Mutating a nanobody against a bacterial acyltransferase domain

The target is a bacterial phospholipid/glycerol acyltransferase domain-containing protein, possibly just one domain of it. The site in question is mostly helical, with a few loop residues, and mixes nonpolar side chains with basic ones.

Target sequence: MWVYLLQKLSWIILTPLFKFFLHLKISGQKNFNLVKQKQFFIIANHISYLDPFLVSATVPFFKFLKMDFRYMTKAYWFKIYPIIKFLGAYPLKRKQKTLEKTLAETEKFIEKGKQMLIFPEGTIPKQGERLPVRQGIAYLAKKYNLPILPIALKGSDRINGEKSVDIKKIFSRKYSVSVKIGKPFYYNDVADNNMDYHSVAYKIMEQVRMIL

Starting binder, a 125-residue nanobody: QVQLVESGGGSVQAGGSLRLSCVASGDTSNIVIEGWFRQAPGKEREGVAALIRVFGLKYYADSVKGRFTVSLDNAKNTVYLQMNSLKPEDTALYYCAAVVYELGEDQDLEPYMYWGQGTQVTVSA

In silico complex, binder last:
Amino acid sequence: MWVYLLQKLSWIILTPLFKFFLHLKISGQKNFNLVKQKQFFIIANHISYLDPFLVSATVPFFKFLKMDFRYMTKAYWFKIYPIIKFLGAYPLKRKQKTLEKTLAETEKFIEKGKQMLIFPEGTIPKQGERLPVRQGIAYLAKKYNLPILPIALKGSDRINGEKSVDIKKIFSRKYSVSVKIGKPFYYNDVADNNMDYHSVAYKIMEQVRMIL
Amino acid sequence: QVQLVESGGGSVQAGGSLRLSCVASGDTSNIVIEGWFRQAPGKEREGVAALIRVFGLKYYADSVKGRFTVSLDNAKNTVYLQMNSLKPEDTALYYCAAVVYELGEDQDLEPYMYWGQGTQVTVSA
């Protein structure tokens, strides 16, 4: 109840701010209409501390009212921004022995019918860093066979500071952010029988990278 | 749709004052943010001041804090930028902008940004 309500309030507050200060450009919003199921995965590249909120801003409000989404984040961020717990964030549990145990809380939300926002790269890259794609998305996509909506984020890395977003950069209005929504797909659209989860996860992430 | 028309620009000596006006017309009931941007020759457009109607919050660029004030006259649908203690570096083309919630092509609520045509402010030394 509270997470749902606060997500809608945050959309109302943040989407005009993104439009006004970040020149937010969104393309492909009509592709939300191609997702026939109420529940689906969203996958995105991760380049900024604002990315979960930028993804939320891509959804037109009345469609967003039908959503209640969750995303995994590092426990560190809950100490800095405890409000994110009420906006759909849940903590990453580290040092788990199996993929299933690592994803247990994620699967709990999926089984509750939540929309899941997943960053297959797992973390924000440092300048010039290329991060591997985590196999968890391939496991989840195969197990649940839900539609996957790829979303590409561009430009939001420019407003990062050392440890968080740089508010002065946002208010300068010198930096533009764009978000592109691709067409939904399923596990079997990108996987074949001889691919392991690691290889499939790269194919899944390719759907985001192709629309950058 | 919303139309924005700026006025009040002109030339002034350093230390002087100007008051810019931005009159909004059309479907103005859903305006959620209004504000002012400026673009000096050879520079990128930058934010100057903003007013978020829902909470009455005002934001100012560091370069103008204490000198500029944004305000709203709801009865006239007019946003003002009072510019005091003007400096030559304030010389720029000043734009009014607004973000408005509107129904998009899919009959869903979306924020849209509208711009005025701009008004020139010139501050001589």

Nothing here is measured; all structures and outcomes are computed predictions. Numbering runs sequentially along each chain and follows no antibody scheme. Each candidate carries mutations made in the reference, which is the best binder so far and initially the starting one.

With D108S in CDR3, is the binder predicted to become less sticky toward the target?

Result: No, about equally sticky, so the mutation is not kept. S108 hydrogen-bonds to the backbone of target F61 and F62, but the starting binder has no reliable placement to compare this with.

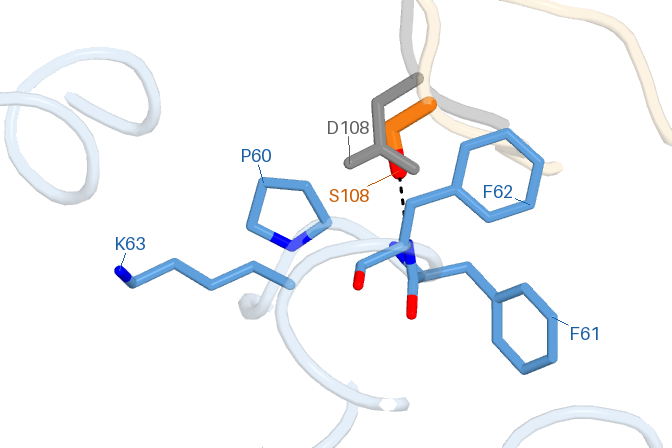
D108S beside target P60, F61 and F62, with the old side chain gray, the new one orange and target residues blue. In every panel, a dashed line is a polar contact in that particular model; only those that persist from model to model count as bonds in the text.

Is the candidate with G35F in CDR1 and D108R expected to bind more tightly or more loosely than the reference?

Result: More loosely, and both mutations are dropped. Neither design settles convincingly on the target, so contacts offer no explanation.

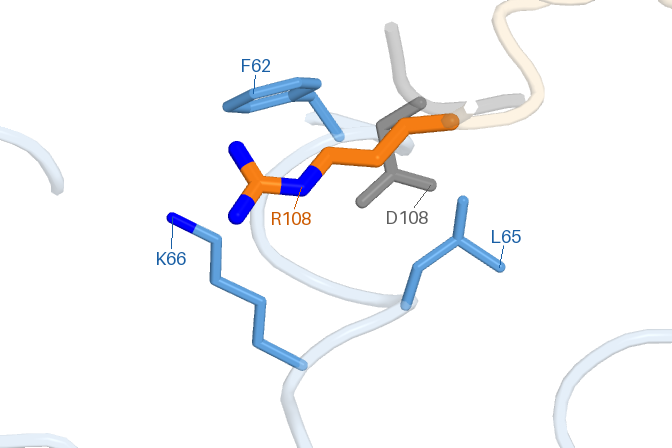
D108R near target F62, L65 and K66, with the old binder laid onto the new pose.

Is the candidate with V99Y in CDR3 predicted to be the better binder?

Result: No, it is predicted to be worse, and V99 stays. The pose is uncertain before and after, which leaves the cause unknown.

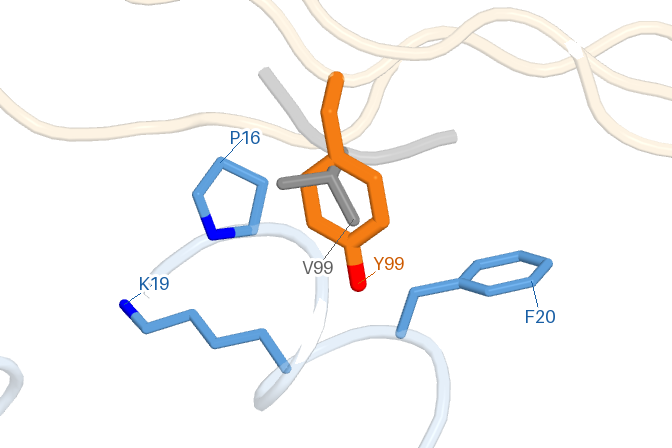
V99Y with target P16, K19 and F20.

True or false: with Y59I in CDR2, predicted binding is weaker than for the reference?

Result: False; it is predicted to be far tighter, and this candidate becomes the reference. The binder now has a well-defined pose, with I59 against target F21 and F171. A compact, branched hydrocarbon plausibly fits these two rings better than a larger tyrosine with a polar tip.

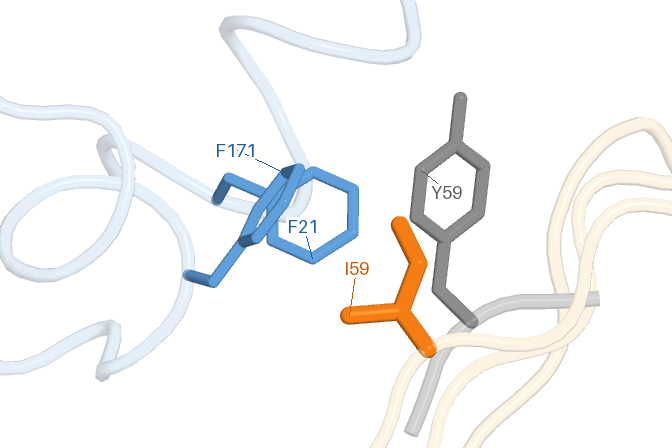
Y59I with target F21 and F171.

Does L103I in CDR3 improve or spoil modelled binding?

Result: It improves it and is carried forward. Neither leucine nor isoleucine touches the target consistently here, so the contacts do not account for the gain.

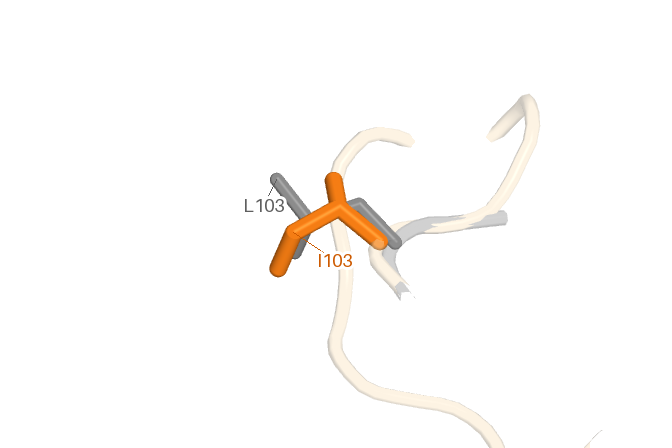
L103I, with no target residue near enough to draw.

Does G35S leave the binder less sticky in the predictions?

Result: Yes, less sticky, so G35 stays. The glycine only grazes target F20, whereas serine rests against it. However, binder F37 loses its contact with target H23, binder A50 its contact with target F21, and binder A49 its backbone hydrogen bond to target R173. Even a small side chain here may push the neighbouring surface away.

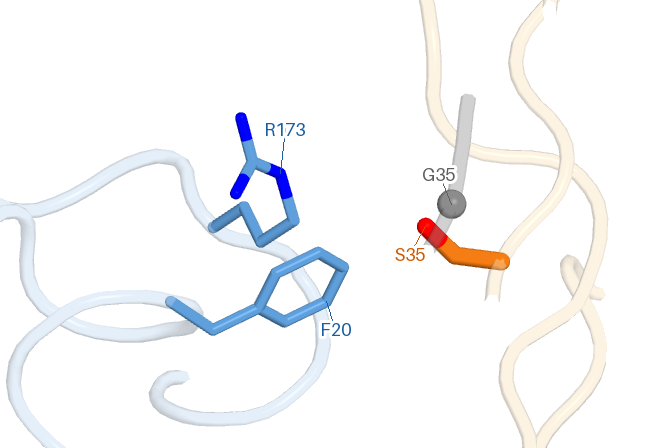
G35S with target F20 and R173.

With L109P and P111L in CDR3, is computed binding tighter or looser?

Result: Far looser, and the pair is discarded. In the reference, L109 lies against target F61, and P111 against target T15 and P16. The candidate cannot be placed reliably. Because proline restricts the backbone, adding one and removing another may reshape the loop, though the two effects cannot be separated.

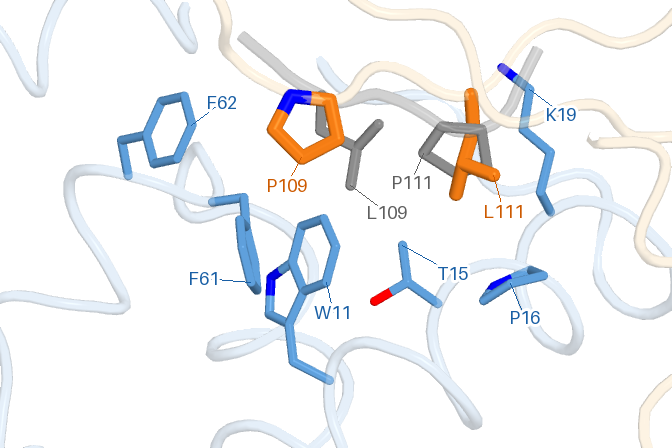
L109P and P111L with target T15, P16, F61 and F62.

Does F55L in CDR2 make a better predicted binder?

Result: No, a comparable one, and the reference stands. F55 touches target I13, while leucine finds no lasting partner. That contact therefore seems to contribute little.

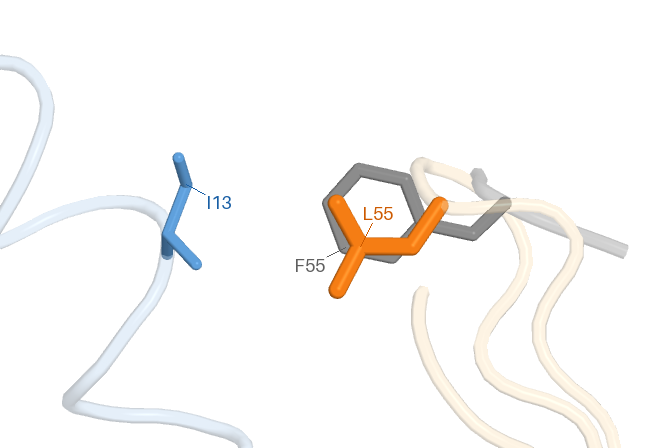
F55L with target I13.

True or false: the candidate with K58T in CDR2 and Y101R in CDR3 is expected to bind less tightly?

Result: True, and neither mutation is kept. Position 58 has no regular target contact in either design. Y101 sits against target W11, I12 and P16, and hydrogen-bonds to T15 and the I12 backbone. The candidate takes a different pose, in which R101 forms a salt bridge with target D68 but lies near the like charge of target K114. A charged residue probably suits the original nonpolar patch poorly, although Y101R is not tested alone.

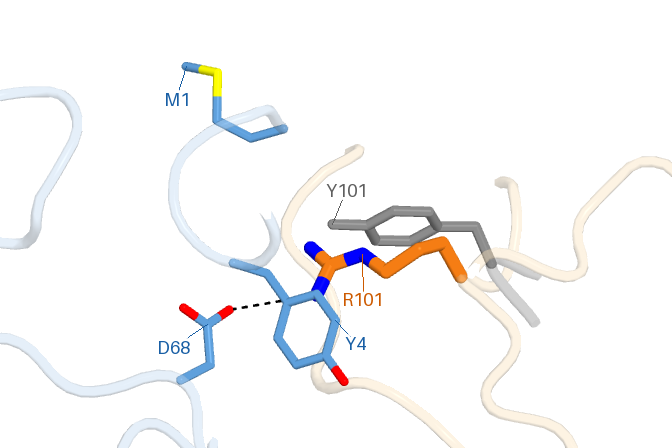
Y101R near target M1, Y4 and D68, with the old binder superposed on the new pose.

Is V32D in CDR1 predicted to improve binding or spoil it?

Result: To spoil it badly, so V32 stays. Valine rests on target P16, and with aspartate the binder loses its defined pose. The likely cost is burying a charge against a nonpolar ring that cannot replace the lost water.

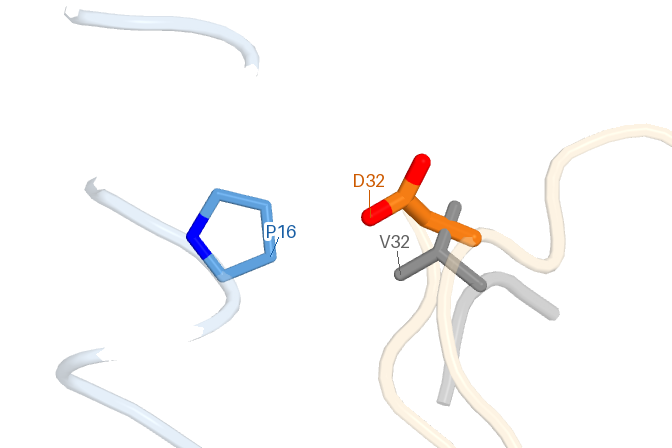
V32D with target P16.

With Q107E and D108W in CDR3, does the modelled binder become less sticky?

Result: Yes, and the reference is unchanged. Q107 brushes target F62, a contact that E107 does not maintain. D108 nestles against target P60, F61 and F62 and hydrogen-bonds to the backbone of the last two, while W108 merely skims F62. Binder V99 also parts from target K19. The lost hydrogen bonds are a plausible cause, but either mutation could contribute.

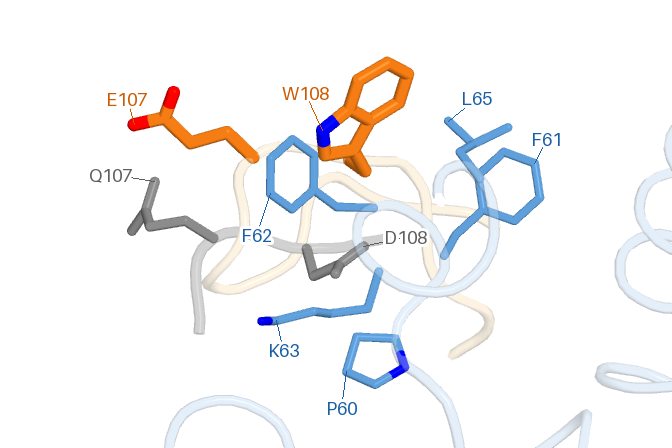
Q107E and D108W with target P60, F61 and F62.

Is the candidate with D108F alone predicted to bind more tightly or more loosely?

Result: Much more loosely, so D108 stays. Phenylalanine keeps none of the aspartate's contacts, and binder V99 again loses target K19. Despite its aromatic residues, this spot seems to want a small polar partner for its backbone, which also fits the earlier neutral result with serine.

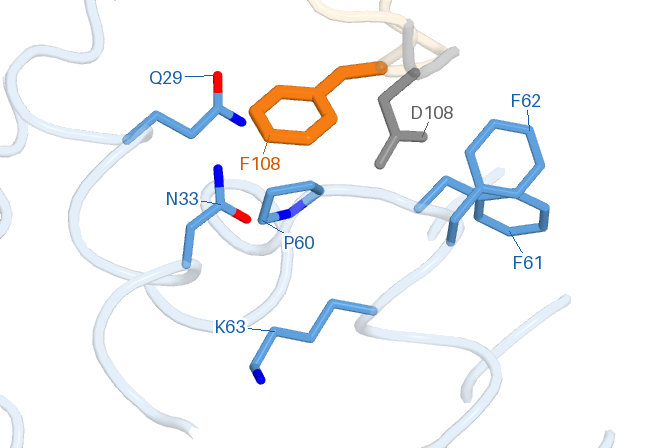
D108F with target P60, F61, F62 and K63.

Is the candidate with I33T in CDR1 and Y101F predicted to be the better binder?

Result: Yes, and both mutations enter the reference. I33 touches target P16, L17 and F20, whereas T33 touches F20 and F21. F101 keeps the ring's contacts with target W11, I12 and P16 but gives up both hydrogen bonds. Those bonds appear dispensable, though neither mutation can be credited individually.

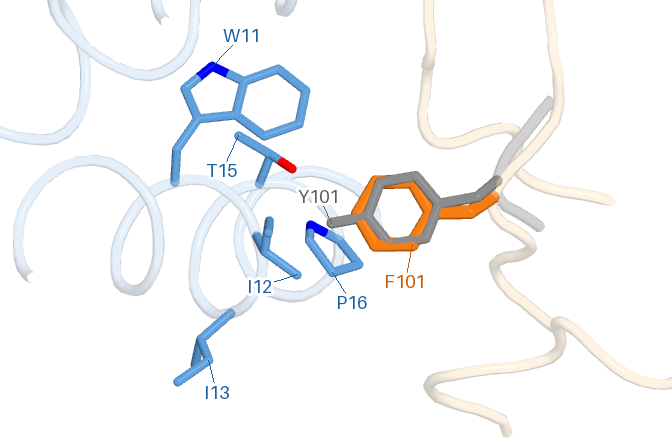
Y101F with target W11, I12, T15 and P16.

True or false: A50K with I59M, both in CDR2, weakens computed binding?

Result: True, and by a large margin; both are rejected. In the reference, A50 fits against target F20 and F21, and I59 against target F21 and F171. The candidate has no dependable pose. A long, charged lysine is probably hard to accommodate among these rings, but the flexible methionine may share the blame.

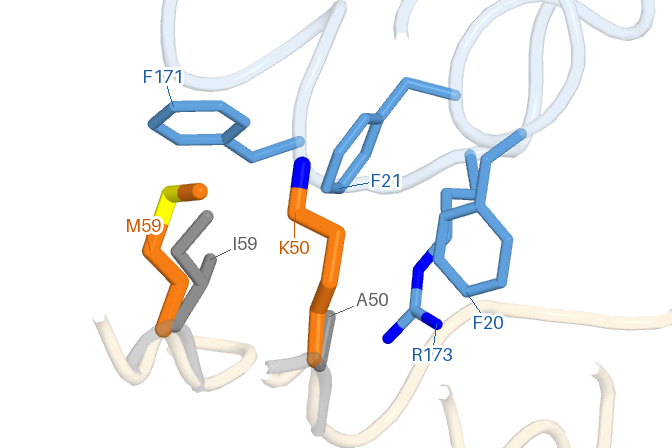
A50K and I59M near target F20, F21 and F171, with the candidate laid onto the reference pose.

Do V32M and T33V together improve or spoil predicted binding?

Result: They improve it, and both are kept. M32 retains the contact with target P16. V33 keeps threonine's contacts with target F20 and F21 and adds P16 and L17, while binder P111 loses touch with P16. Replacing a hydroxyl with a methyl plausibly suits this oily helix face, but the gain belongs to the pair.

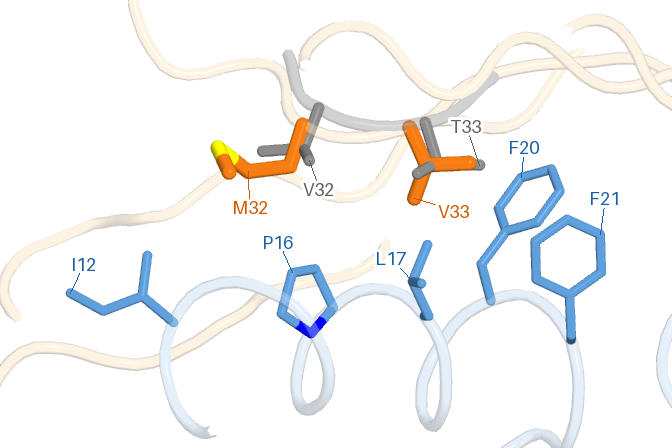
V32M and T33V with target P16, L17, F20 and F21.

This last candidate is the best overall. It carries V32M, I33V, Y59I, Y101F and L103I relative to the start, has a confidently modelled interface, and is predicted to bind far better than the starting binder.

Final sequence: QVQLVESGGGSVQAGGSLRLSCVASGDTSNIMVEGWFRQAPGKEREGVAALIRVFGLKIYADSVKGRFTVSLDNAKNTVYLQMNSLKPEDTALYYCAAVVFEIGEDQDLEPYMYWGQGTQVTVSA

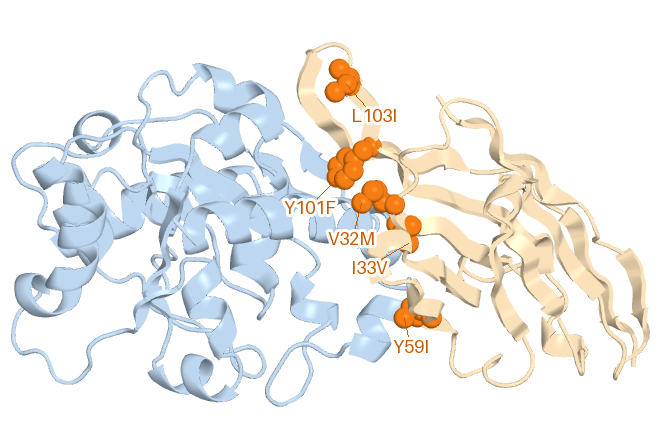
The final complex, with the target pale blue, the binder pale orange and side chains that differ from the start as orange spheres.

What does this target want from a binder? The predictions favor nonpolar cover for the target helix from W11 to F21. Binder M32, V33, A50, I52, V99, F101 and M113 supply much of it, and I59, the largest gain from a single mutation, spans target F21 and F171. The framework joins in: F37 lies against target F20, H23 and R173, E46 forms a salt bridge with target K174, and backbone hydrogen bonds reach target S172 and R173.

The predictions also favor glycine at binder position 35, an aromatic ring at 101, and a small polar residue such as aspartate at 108 to meet the backbone of target F61 and F62. They argue against a negative charge at 32 and bulky rings at 108. With less certainty, because the mutations come in pairs, they also argue against positive charges at 50 or 101 and against moving the CDR3 proline from 111 to 109.